The starting design is an antibody Fv that sits across a short helix and its neighbouring loops on an iron-sulfur cluster-binding protein from Dehalococcoides. All structures and outcomes here are computed predictions, and none comes from an experiment.

Target sequence: MQSNNQTPAPRHNPGDFIPVINTSKCEGDGECTVACPNGVFEIYKLSAEEKSQLPFFARLKVSAHGSKQARLVHPERCEGCGTCVSACHEKAIKLKRTQNSG

Starting design: VH: QVQLQQSGPRLVRPSQTLSLTCAISGDSLKARFVQWSWIRQSPSRGLEWLGRTLVLYGQFDDYAVSVKSRITVNPDTSRNQFTLQLNSVTPEDTALYYCARLYKKKGSTGFFFDYWGQGTLVTVSS VL: QSALTQPASVSGSPGQSITISCTGTSSDVGYLDYVSWYQQHPDKAPKVLLYEVSKRPSGVSSRFSGSKSGNTASLTISGLQAEDQADYHCSSEDDNYQFVFGGGTKLTVL

Here is the predicted structure of the unmutated complex.
């Protein structure tokens, strides 16, 4: 990136899209928290109860990475820019259009 | 091993633009898990965060509300440096200015400022 | 006003423990665990002591510890030494992705 006046990724109204995190793929590295301009994500440690809800191999993978995952703390601030999708090298995040108007 | 070296004028007249440069060695503007920031310090206000830039993932800038109308932070990846421009300065902008790296340790939730420039005392005076 | 409140000064004798408070609001210190602490000796840039309330970066002495309750974070320095005489600053990221600092505390080692 060579420009100080960066062209922003497409922006949508807050609430039109929400990030969806695939817990089986997420390794809790935190790149999404670095990349998101609106503070949508944090990294947290799964409880034993939350881990028990995972399929067996997902539980093994999650435990190998210290049981850390990304979660949404401000999903209402998501502007649908997709930066978190491109930043996640595990490909654990995708955007989904919300069903707020039908 | 990461070093931030500041340069720029130390005296600026009121209404002019304050411009400082921070050159990075031992790291890259496009490194993972980092953002690049300007902070100033004065006796009356203490440390005051001014703004940050992120380059790697389709860049964004974020500025402190108090200076948002007057500030620009410009990355230059070809020179591995970033600048502060603060327009329309007054004597209240007199401060010791620092550039700093914002770092998030892998797997952590919060940022901290782990490397700082040497500081540049800028005086705004006629 | 998002500035965090710290006492202007504290003092202690070598070997004692001292605690420096940092009080904010539910929108910053009380929001999430984003509190950091910085030590600044005269004519030097600040140096990070703690992040995420209580975590120490590599190379920081275990004499420095941190905690948080509600909207107040605390830095505790145990086994006080002459070299601890410095200014101490708390900071937090707030719920609007801004960074705020406390006013700083001058520690005098008697």
């Amino acid at each position: 990136m060579q420009s100080n006046n960066q062209t922003p990724a497409p922006r949508h109204n807050p609430g039109d899209f929400i990030p969806v995190i695939n817990t089986s793929k997420c390794e809790g590295d935190g790149e999404c928290t670095v990349a998101c301009p609106n503070g949508v994500f944090e990294i947290y440690k799964l409880s034993a109860e939350e881990k028990s809800q995972l399929p067996f191999f997902a539980r093994l993978k999650v435990s190998a990475h210290g049981s850390k995952q990304a979660r949404l703390v401000h999903p209402e601030r998501c502007e649908g820019c997709g930066t978190c999708v491109s930043a996640c090298h595990e490909k654990a995040i995708k955007l989904k259009r919300t069903q707020n108007s039908g | 091993q990461v070093q931030l070296q500041q340069s720029g004028p130390r005296l600026v007249r009121p209404s002019q633009t304050l411009s400082l440069t921070c050159a990075i060695s031992g790291d890259s503007l496009k490194a993972r898990f980092v953002q690049w920031s300007w902070i100033r310090q004065s006796p009356s206000r203490g440390l005051e965060w001014l703004g940050r830039t992120l380059v790697l993932y389709g860049q964004f800038d974020d500025y402190a509300v108090s200076v948002k109308s007057r500030i620009t932070v410009n990355p230059d990846t070809s020179r591995n440096q970033f600048t502060l421009q603060l327009n329309s300065v007054t004597p209240e902008d007199t401060a010791l200015y620092y550039c700093a790296r914002l770092y998030k340790k892998k797997g952590s939730t919060g940022f901290f400022f782990d490397y700082w420039g040497q500081g540049t005392l800028v005086t705004v005076s006629s | 006003q998002s500035a965090l409140t710290q006492p202007a000064s504290v003092s202690g004798s070598p070997g004692q423990s001292i605690t420096i408070s940092c009080t904010g609001t539910s929108s910053d210190v009380g929001y999430l665990d984003y509190v950091s602490w910085y030590q600044q000796h005269p004519d030097k840039a600040p140096k990070v002591l703690l992040y995420e309330v209580s975590k120490r970066p590599s190379g920081v002495s275990s004499r420095f510890s941190g905690s948080k309750s509600g909207n107040t974070a605390s830095l505790t320095i145990s086994g006080l030494q002459a070299e601890d005489q410095a200014d101490y600053h708390c900071s937090s990221e707030d719920d609007n992705y801004q960074f705020v600092f406390g006013g700083g505390t001058k520690l005098t080692v008697l």

HC and LC mark the binder's heavy and light chains, each numbered sequentially rather than by an antibody scheme. The three HC loops gather around the target stretch from Asp29 to Pro37, while the LC reaches target Gly39, His74 and Arg77. Each step tests a mutation against the current lead, initially the starting design.

## Step 1: HC Q59Y

HC Gln59, in CDR-H2, rests against target Gln6. What does a tyrosine do here?

Predicted binding is about the same, and the mutation is not kept. HC Tyr59 still touches target Gln6, reaches Pro8 and forms a backbone hydrogen bond with Ala9, but these added contacts bring no clear benefit.

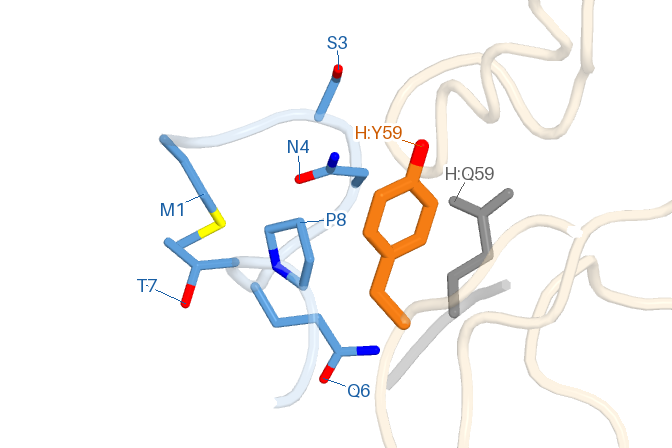
HC Q59Y, with the old side chain in gray, the new one in orange and target residues, including Gln6, Thr7 and Pro8, in blue. Only one of the repeated predictions is pictured each time, with dashes for its possible hydrogen bonds; the text goes by what most predictions agree on, which may be fewer bonds.

## Step 2: HC R32Y

HC Arg32, in CDR-H1, forms a salt bridge with target Glu31. How does tyrosine compare?

The variant is predicted to bind more weakly, so arginine stays. No reliable pose emerges, but a neutral ring cannot supply the positive charge that pairs with the glutamate, which may account for the loss.

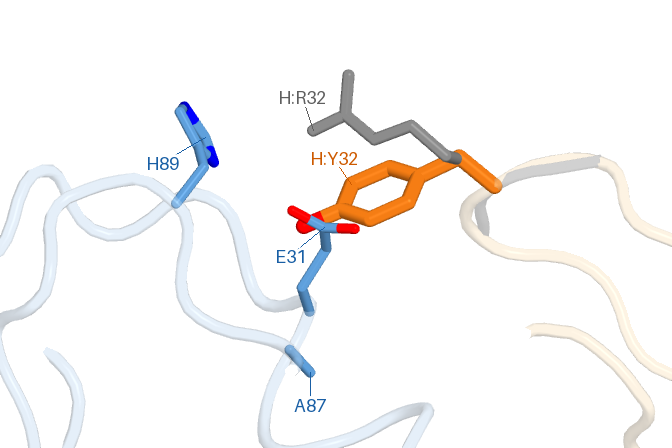
HC R32Y, laid onto the earlier design's pose, near target Glu31, Ala87 and His89.

## Step 3: LC Y31N

LC Tyr31, in CDR-L1, lies against target His74 and hydrogen-bonds to it. What happens with the smaller asparagine?

The prediction hardly moves, and the current lead stands. LC Asn31 makes no lasting contact with the target, suggesting that the histidine interaction contributes little.

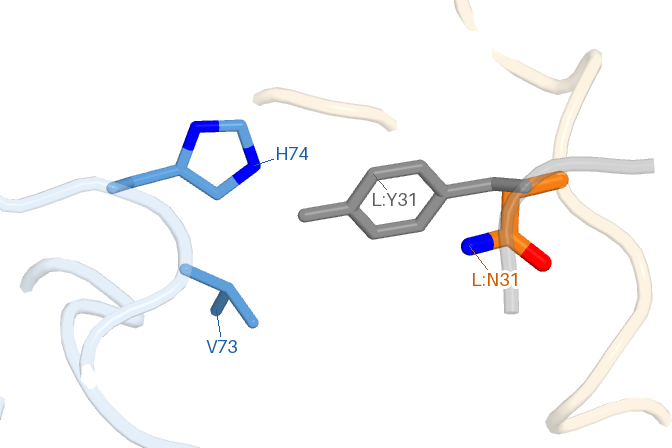
LC Y31N beside target Val73 and His74.

## Step 4: HC K104A

HC Lys104, in CDR-H3, hydrogen-bonds to target Thr33 and lies along Thr33 and Val34. What follows from trimming it to alanine?

The result is a predicted loss, and lysine is retained. The variant's placement is uncertain. Alanine has neither the amino group nor the long carbon chain, so it probably gives up both polar and nonpolar contact with the helix.

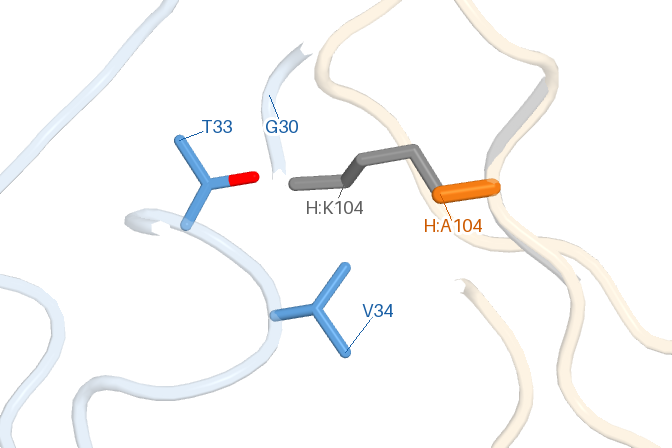
HC K104A, superimposed on the earlier design's pose, with target Gly30, Thr33 and Val34.

## Step 5: HC G107T

The backbone of HC Gly107, in CDR-H3, hydrogen-bonds to target Lys68 and to the backbone of target Asp29. How does threonine fare here?

It is predicted to bind worse, so glycine remains. The model cannot place this variant with confidence. Glycine permits close approach and unusual backbone angles, and a branched side chain may disturb the loop shape those bonds need.

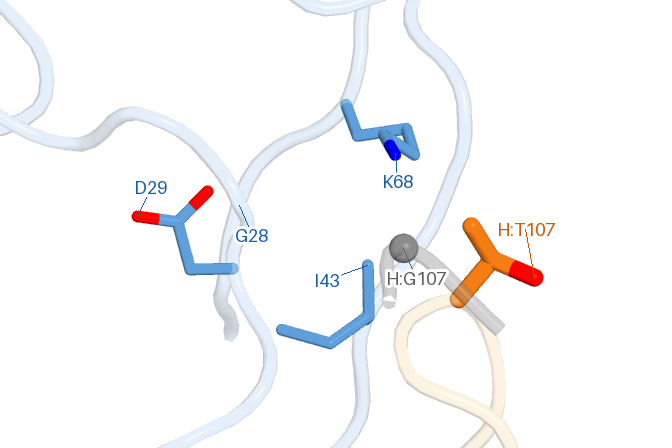
HC G107T among target Gly28, Asp29, Ile43 and Lys68.

## Step 6: HC F60W

HC Phe60, in CDR-H2, leans on target Pro37. What does the larger ring system of tryptophan do?

The modelled interface improves, and HC F60W joins the current lead. HC Trp60 covers target Ala35, Cys36 and Pro37 and hydrogen-bonds to the Ala35 backbone. The gain plausibly comes from the indole's broader face and its NH donor, which phenylalanine lacks.

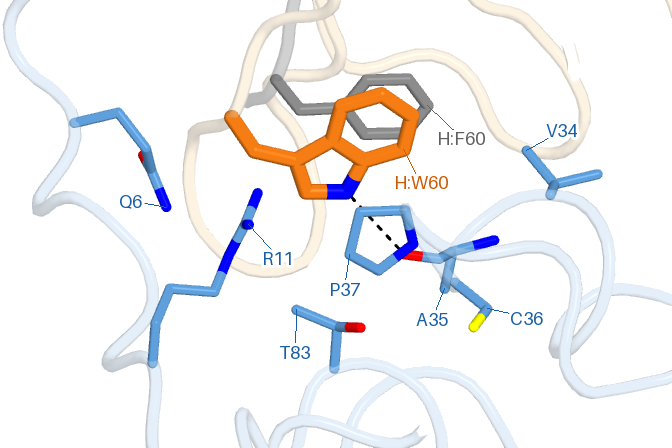
HC F60W with target residues including Ala35, Cys36 and Pro37.

## Step 7: HC Q35M

HC Gln35, in CDR-H1, hydrogen-bonds to the backbone of target Val34. What if methionine, of similar length, takes its place?

A large predicted loss follows, and glutamine stays. There is no dependable pose to inspect. Methionine cannot donate a hydrogen bond as an amide does, so it may leave a target backbone group buried without a partner.

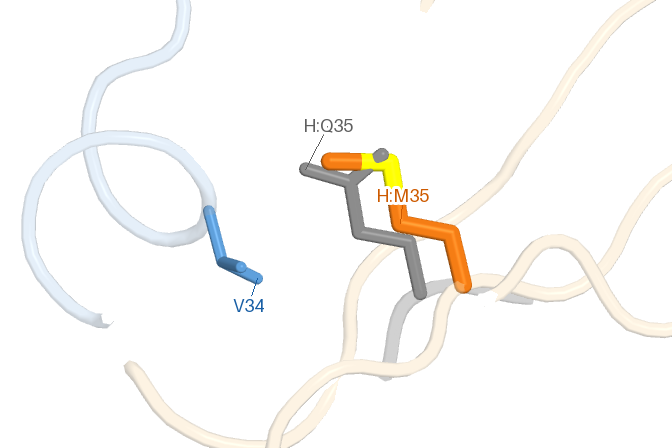
HC Q35M next to target Val34.

## Step 8: HC Y57I

In the current lead, HC Tyr57 of CDR-H2 hydrogen-bonds to target Glu31 and contacts Glu31, Ala35, Thr83 and Ala87. How does isoleucine compare?

This variant is predicted to bind far more weakly and is set aside. Its binding geometry is unresolved. A short, branched side chain with no hydroxyl probably cannot span these helical patches as tyrosine does.

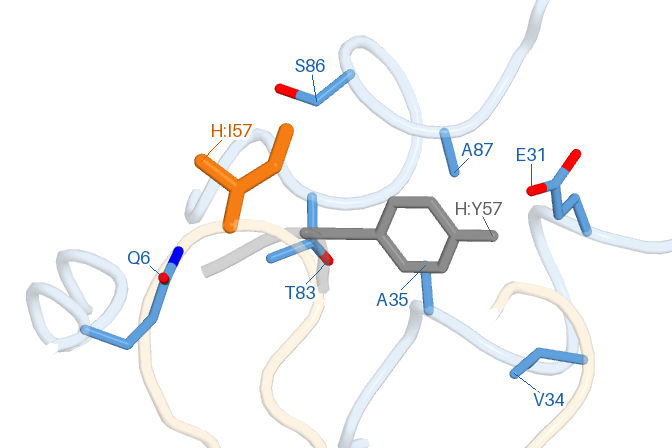
HC Y57I, laid onto the earlier design's pose, near target Glu31, Ala35, Thr83 and Ala87.

## Step 9: LC Y31I

LC Tyr31 still hydrogen-bonds to target His74. What does a nonpolar isoleucine change?

Predicted binding is essentially level, and the mutation is not carried forward. LC Ile31 has no persistent target contact. Elsewhere, LC Tyr34 gains a hydrogen bond to target Glu42, and LC Lys55 no longer sits near the like charge of target Lys68. Together with the asparagine result, this suggests a tolerant position.

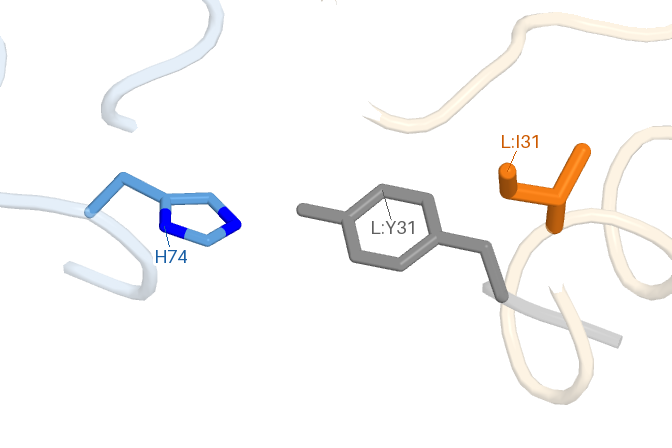
LC Y31I beside target His74.

## Step 10: LC Y97R

LC Tyr97, in CDR-L3, now lies against target Asn38 and Gly39 and hydrogen-bonds to the Gly39 backbone. What happens with arginine?

The variant is predicted to bind far more tightly and becomes the current lead. LC Arg97 keeps the contact with target Asn38 and Gly39 but bonds to the Pro37 backbone instead. Its flexible chain may present a donor to this loop at a better angle, although so modest a contact change does not fully explain the size of the gain.

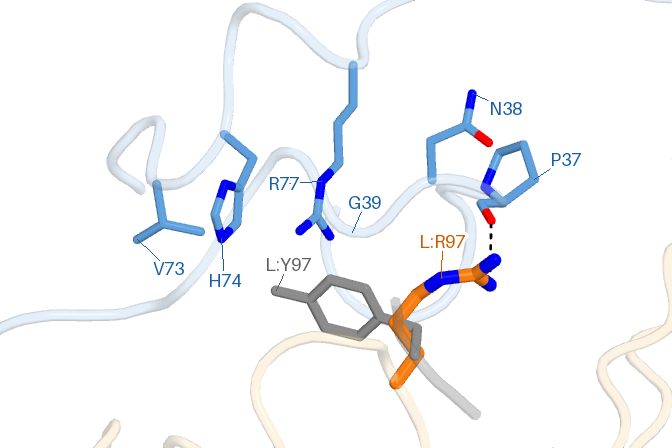
LC Y97R with target residues including Pro37, Asn38, Gly39 and Arg77.

## Step 11: HC L54Y

HC Leu54, in CDR-H2, sits on target Val34 and Ala35. What is the effect of a tyrosine?

It brings a predicted gain, and HC L54Y is carried forward. HC Tyr54 touches the same residues. Nearby, HC Val55 now meets target Gln6, and HC Gln59 pairs backbone to backbone with target Thr7 and Ala9. The ring may preserve the nonpolar contact while helping CDR-H2 settle against the target's N-terminal segment.

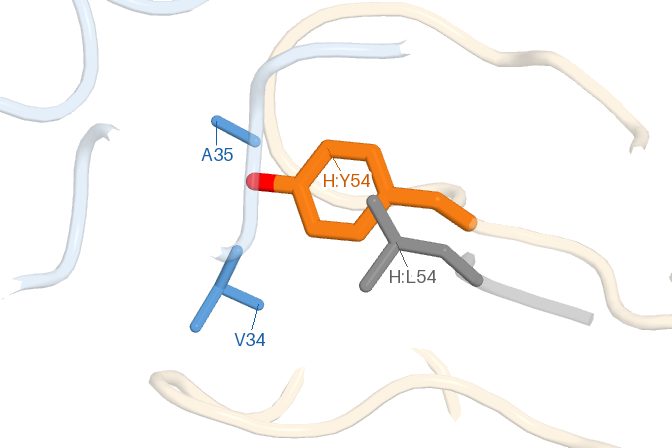
HC L54Y beside target Val34 and Ala35.

## Step 12: HC F111Y

HC Phe111, in CDR-H3, presses against target Val34. What comes of adding a hydroxyl to its ring?

The modelled interface deteriorates sharply, so phenylalanine stays. HC Tyr111 still touches target Val34, but HC Gln59 loses its backbone bonds to target Thr7 and Ala9, and HC Tyr57 trades target Thr83 for Glu31. The hydroxyl may be poorly accommodated in a snug, nonpolar spot, with effects that spread across the interface.

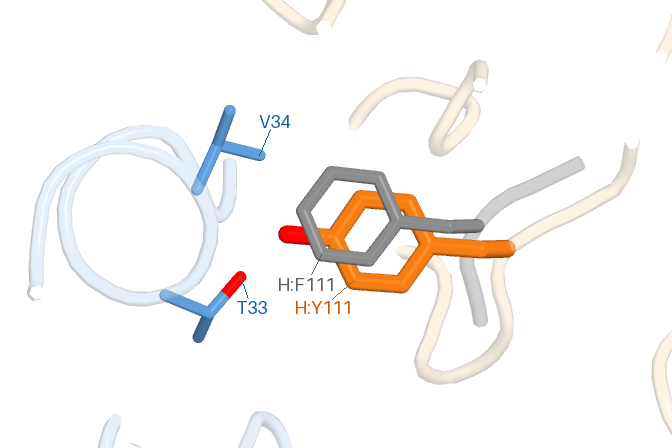
HC F111Y near target Thr33 and Val34.

## Step 13: HC Y54R

HC Tyr54 covers target Val34 and Ala35. How does arginine fare on this patch?

It is predicted to bind much worse, and tyrosine is retained. HC Arg54 keeps those contacts and adds a hydrogen bond to the target Ala35 backbone, yet the pose shifts. HC Val55 and HC Gln59 lose their packing against target Gln6, while HC Tyr57 leaves target Ser86 for Glu31 and Ala35. Burying a charge on this nonpolar surface probably costs more than the new bond returns.

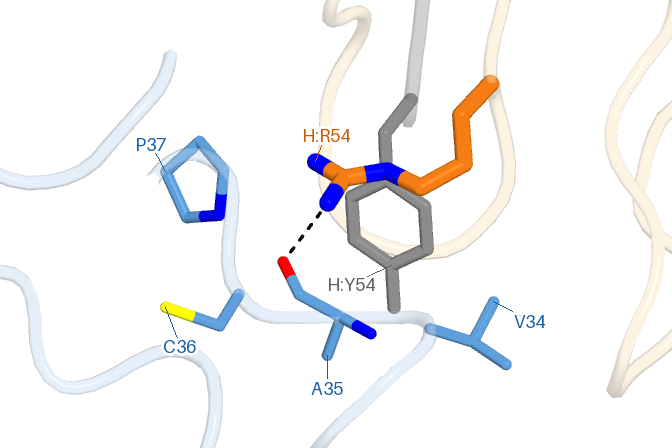
HC Y54R with target Val34, Ala35, Cys36 and Pro37.

## Step 14: HC Y57N

In the current lead, HC Tyr57 rests on target Thr83, Ser86 and Ala87. What does asparagine do there?

The outcome is a predicted loss, leaving the current lead in place. HC Asn57 reaches target Ser86 and Ala87 but not Thr83, and HC Val55 parts from target Gln6. As with isoleucine, the missing reach and surface of the ring are the likely cause.

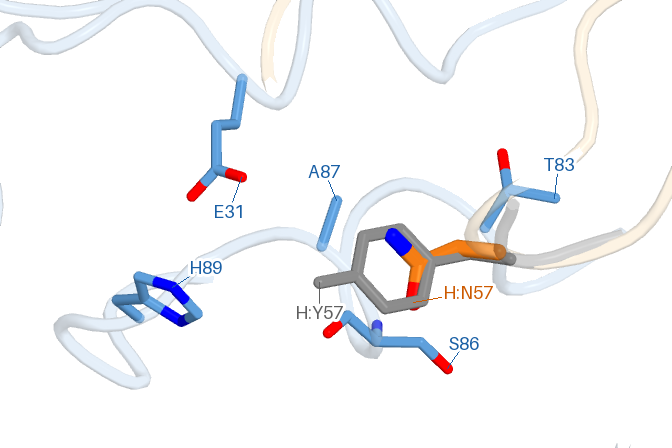
HC Y57N near target Glu31, Thr83, Ser86 and Ala87.

## Step 15: HC F112Y

HC Phe112, in CDR-H3, has no regular contact with the target. What happens when it becomes tyrosine?

Predicted binding is much the same, and the mutation is not adopted. HC Tyr112 also makes no sustained contact, though LC Arg97 gains a hydrogen bond to the backbone of target Cys36. The hydroxyl is presumably tolerated because it lies outside the contact surface.

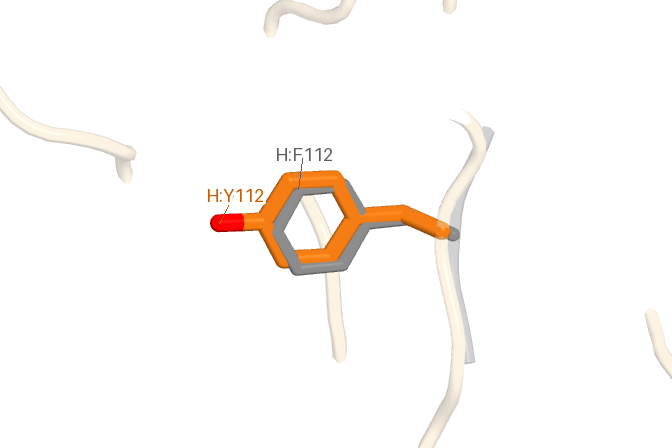
HC F112Y, with no target residue close enough to be drawn.

## The resulting design

The best design of the series carries HC L54Y/F60W and LC Y97R. It is predicted to bind far better than the starting design, and its interface is modelled with confidence.

Final design: VH: QVQLQQSGPRLVRPSQTLSLTCAISGDSLKARFVQWSWIRQSPSRGLEWLGRTYVLYGQWDDYAVSVKSRITVNPDTSRNQFTLQLNSVTPEDTALYYCARLYKKKGSTGFFFDYWGQGTLVTVSS VL: QSALTQPASVSGSPGQSITISCTGTSSDVGYLDYVSWYQQHPDKAPKVLLYEVSKRPSGVSSRFSGSKSGNTASLTISGLQAEDQADYHCSSEDDNRQFVFGGGTKLTVL

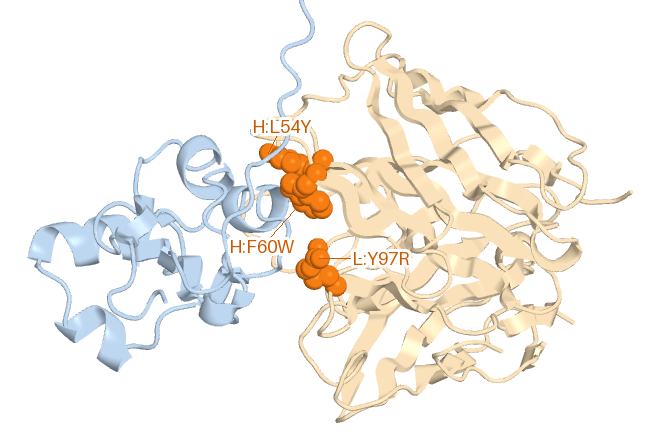
The whole final complex, with the target in pale blue, the binder in pale orange and the side chains of HC L54Y/F60W and LC Y97R as orange spheres.

## What this target wants

The predictions favor aromatic side chains around the nonpolar patch of target Val34, Ala35 and Pro37: tyrosine at HC 54, tryptophan at HC 60 and phenylalanine at HC 111. Tyrosine at HC 57 extends that cover to the helix bearing target Thr83 and Ala87.

They also favor hydrogen-bond donors that reach the target's backbone, as HC Gln35, HC Trp60 and LC Arg97 do. Around these, the preferred residues are a positive arginine at HC 32 for target Glu31, a long lysine at HC 104 for target Thr33, and glycine at HC 107 for close approach to target Asp29.

LC 31, HC 59 and HC 112 appear indifferent to the replacements tried. The predictions argue against a charged arginine at HC 54, a hydroxyl on the HC 111 ring, smaller side chains at HC 57 or HC 104, a branched one at HC 107, and removal of the HC 35 amide or the HC 32 charge.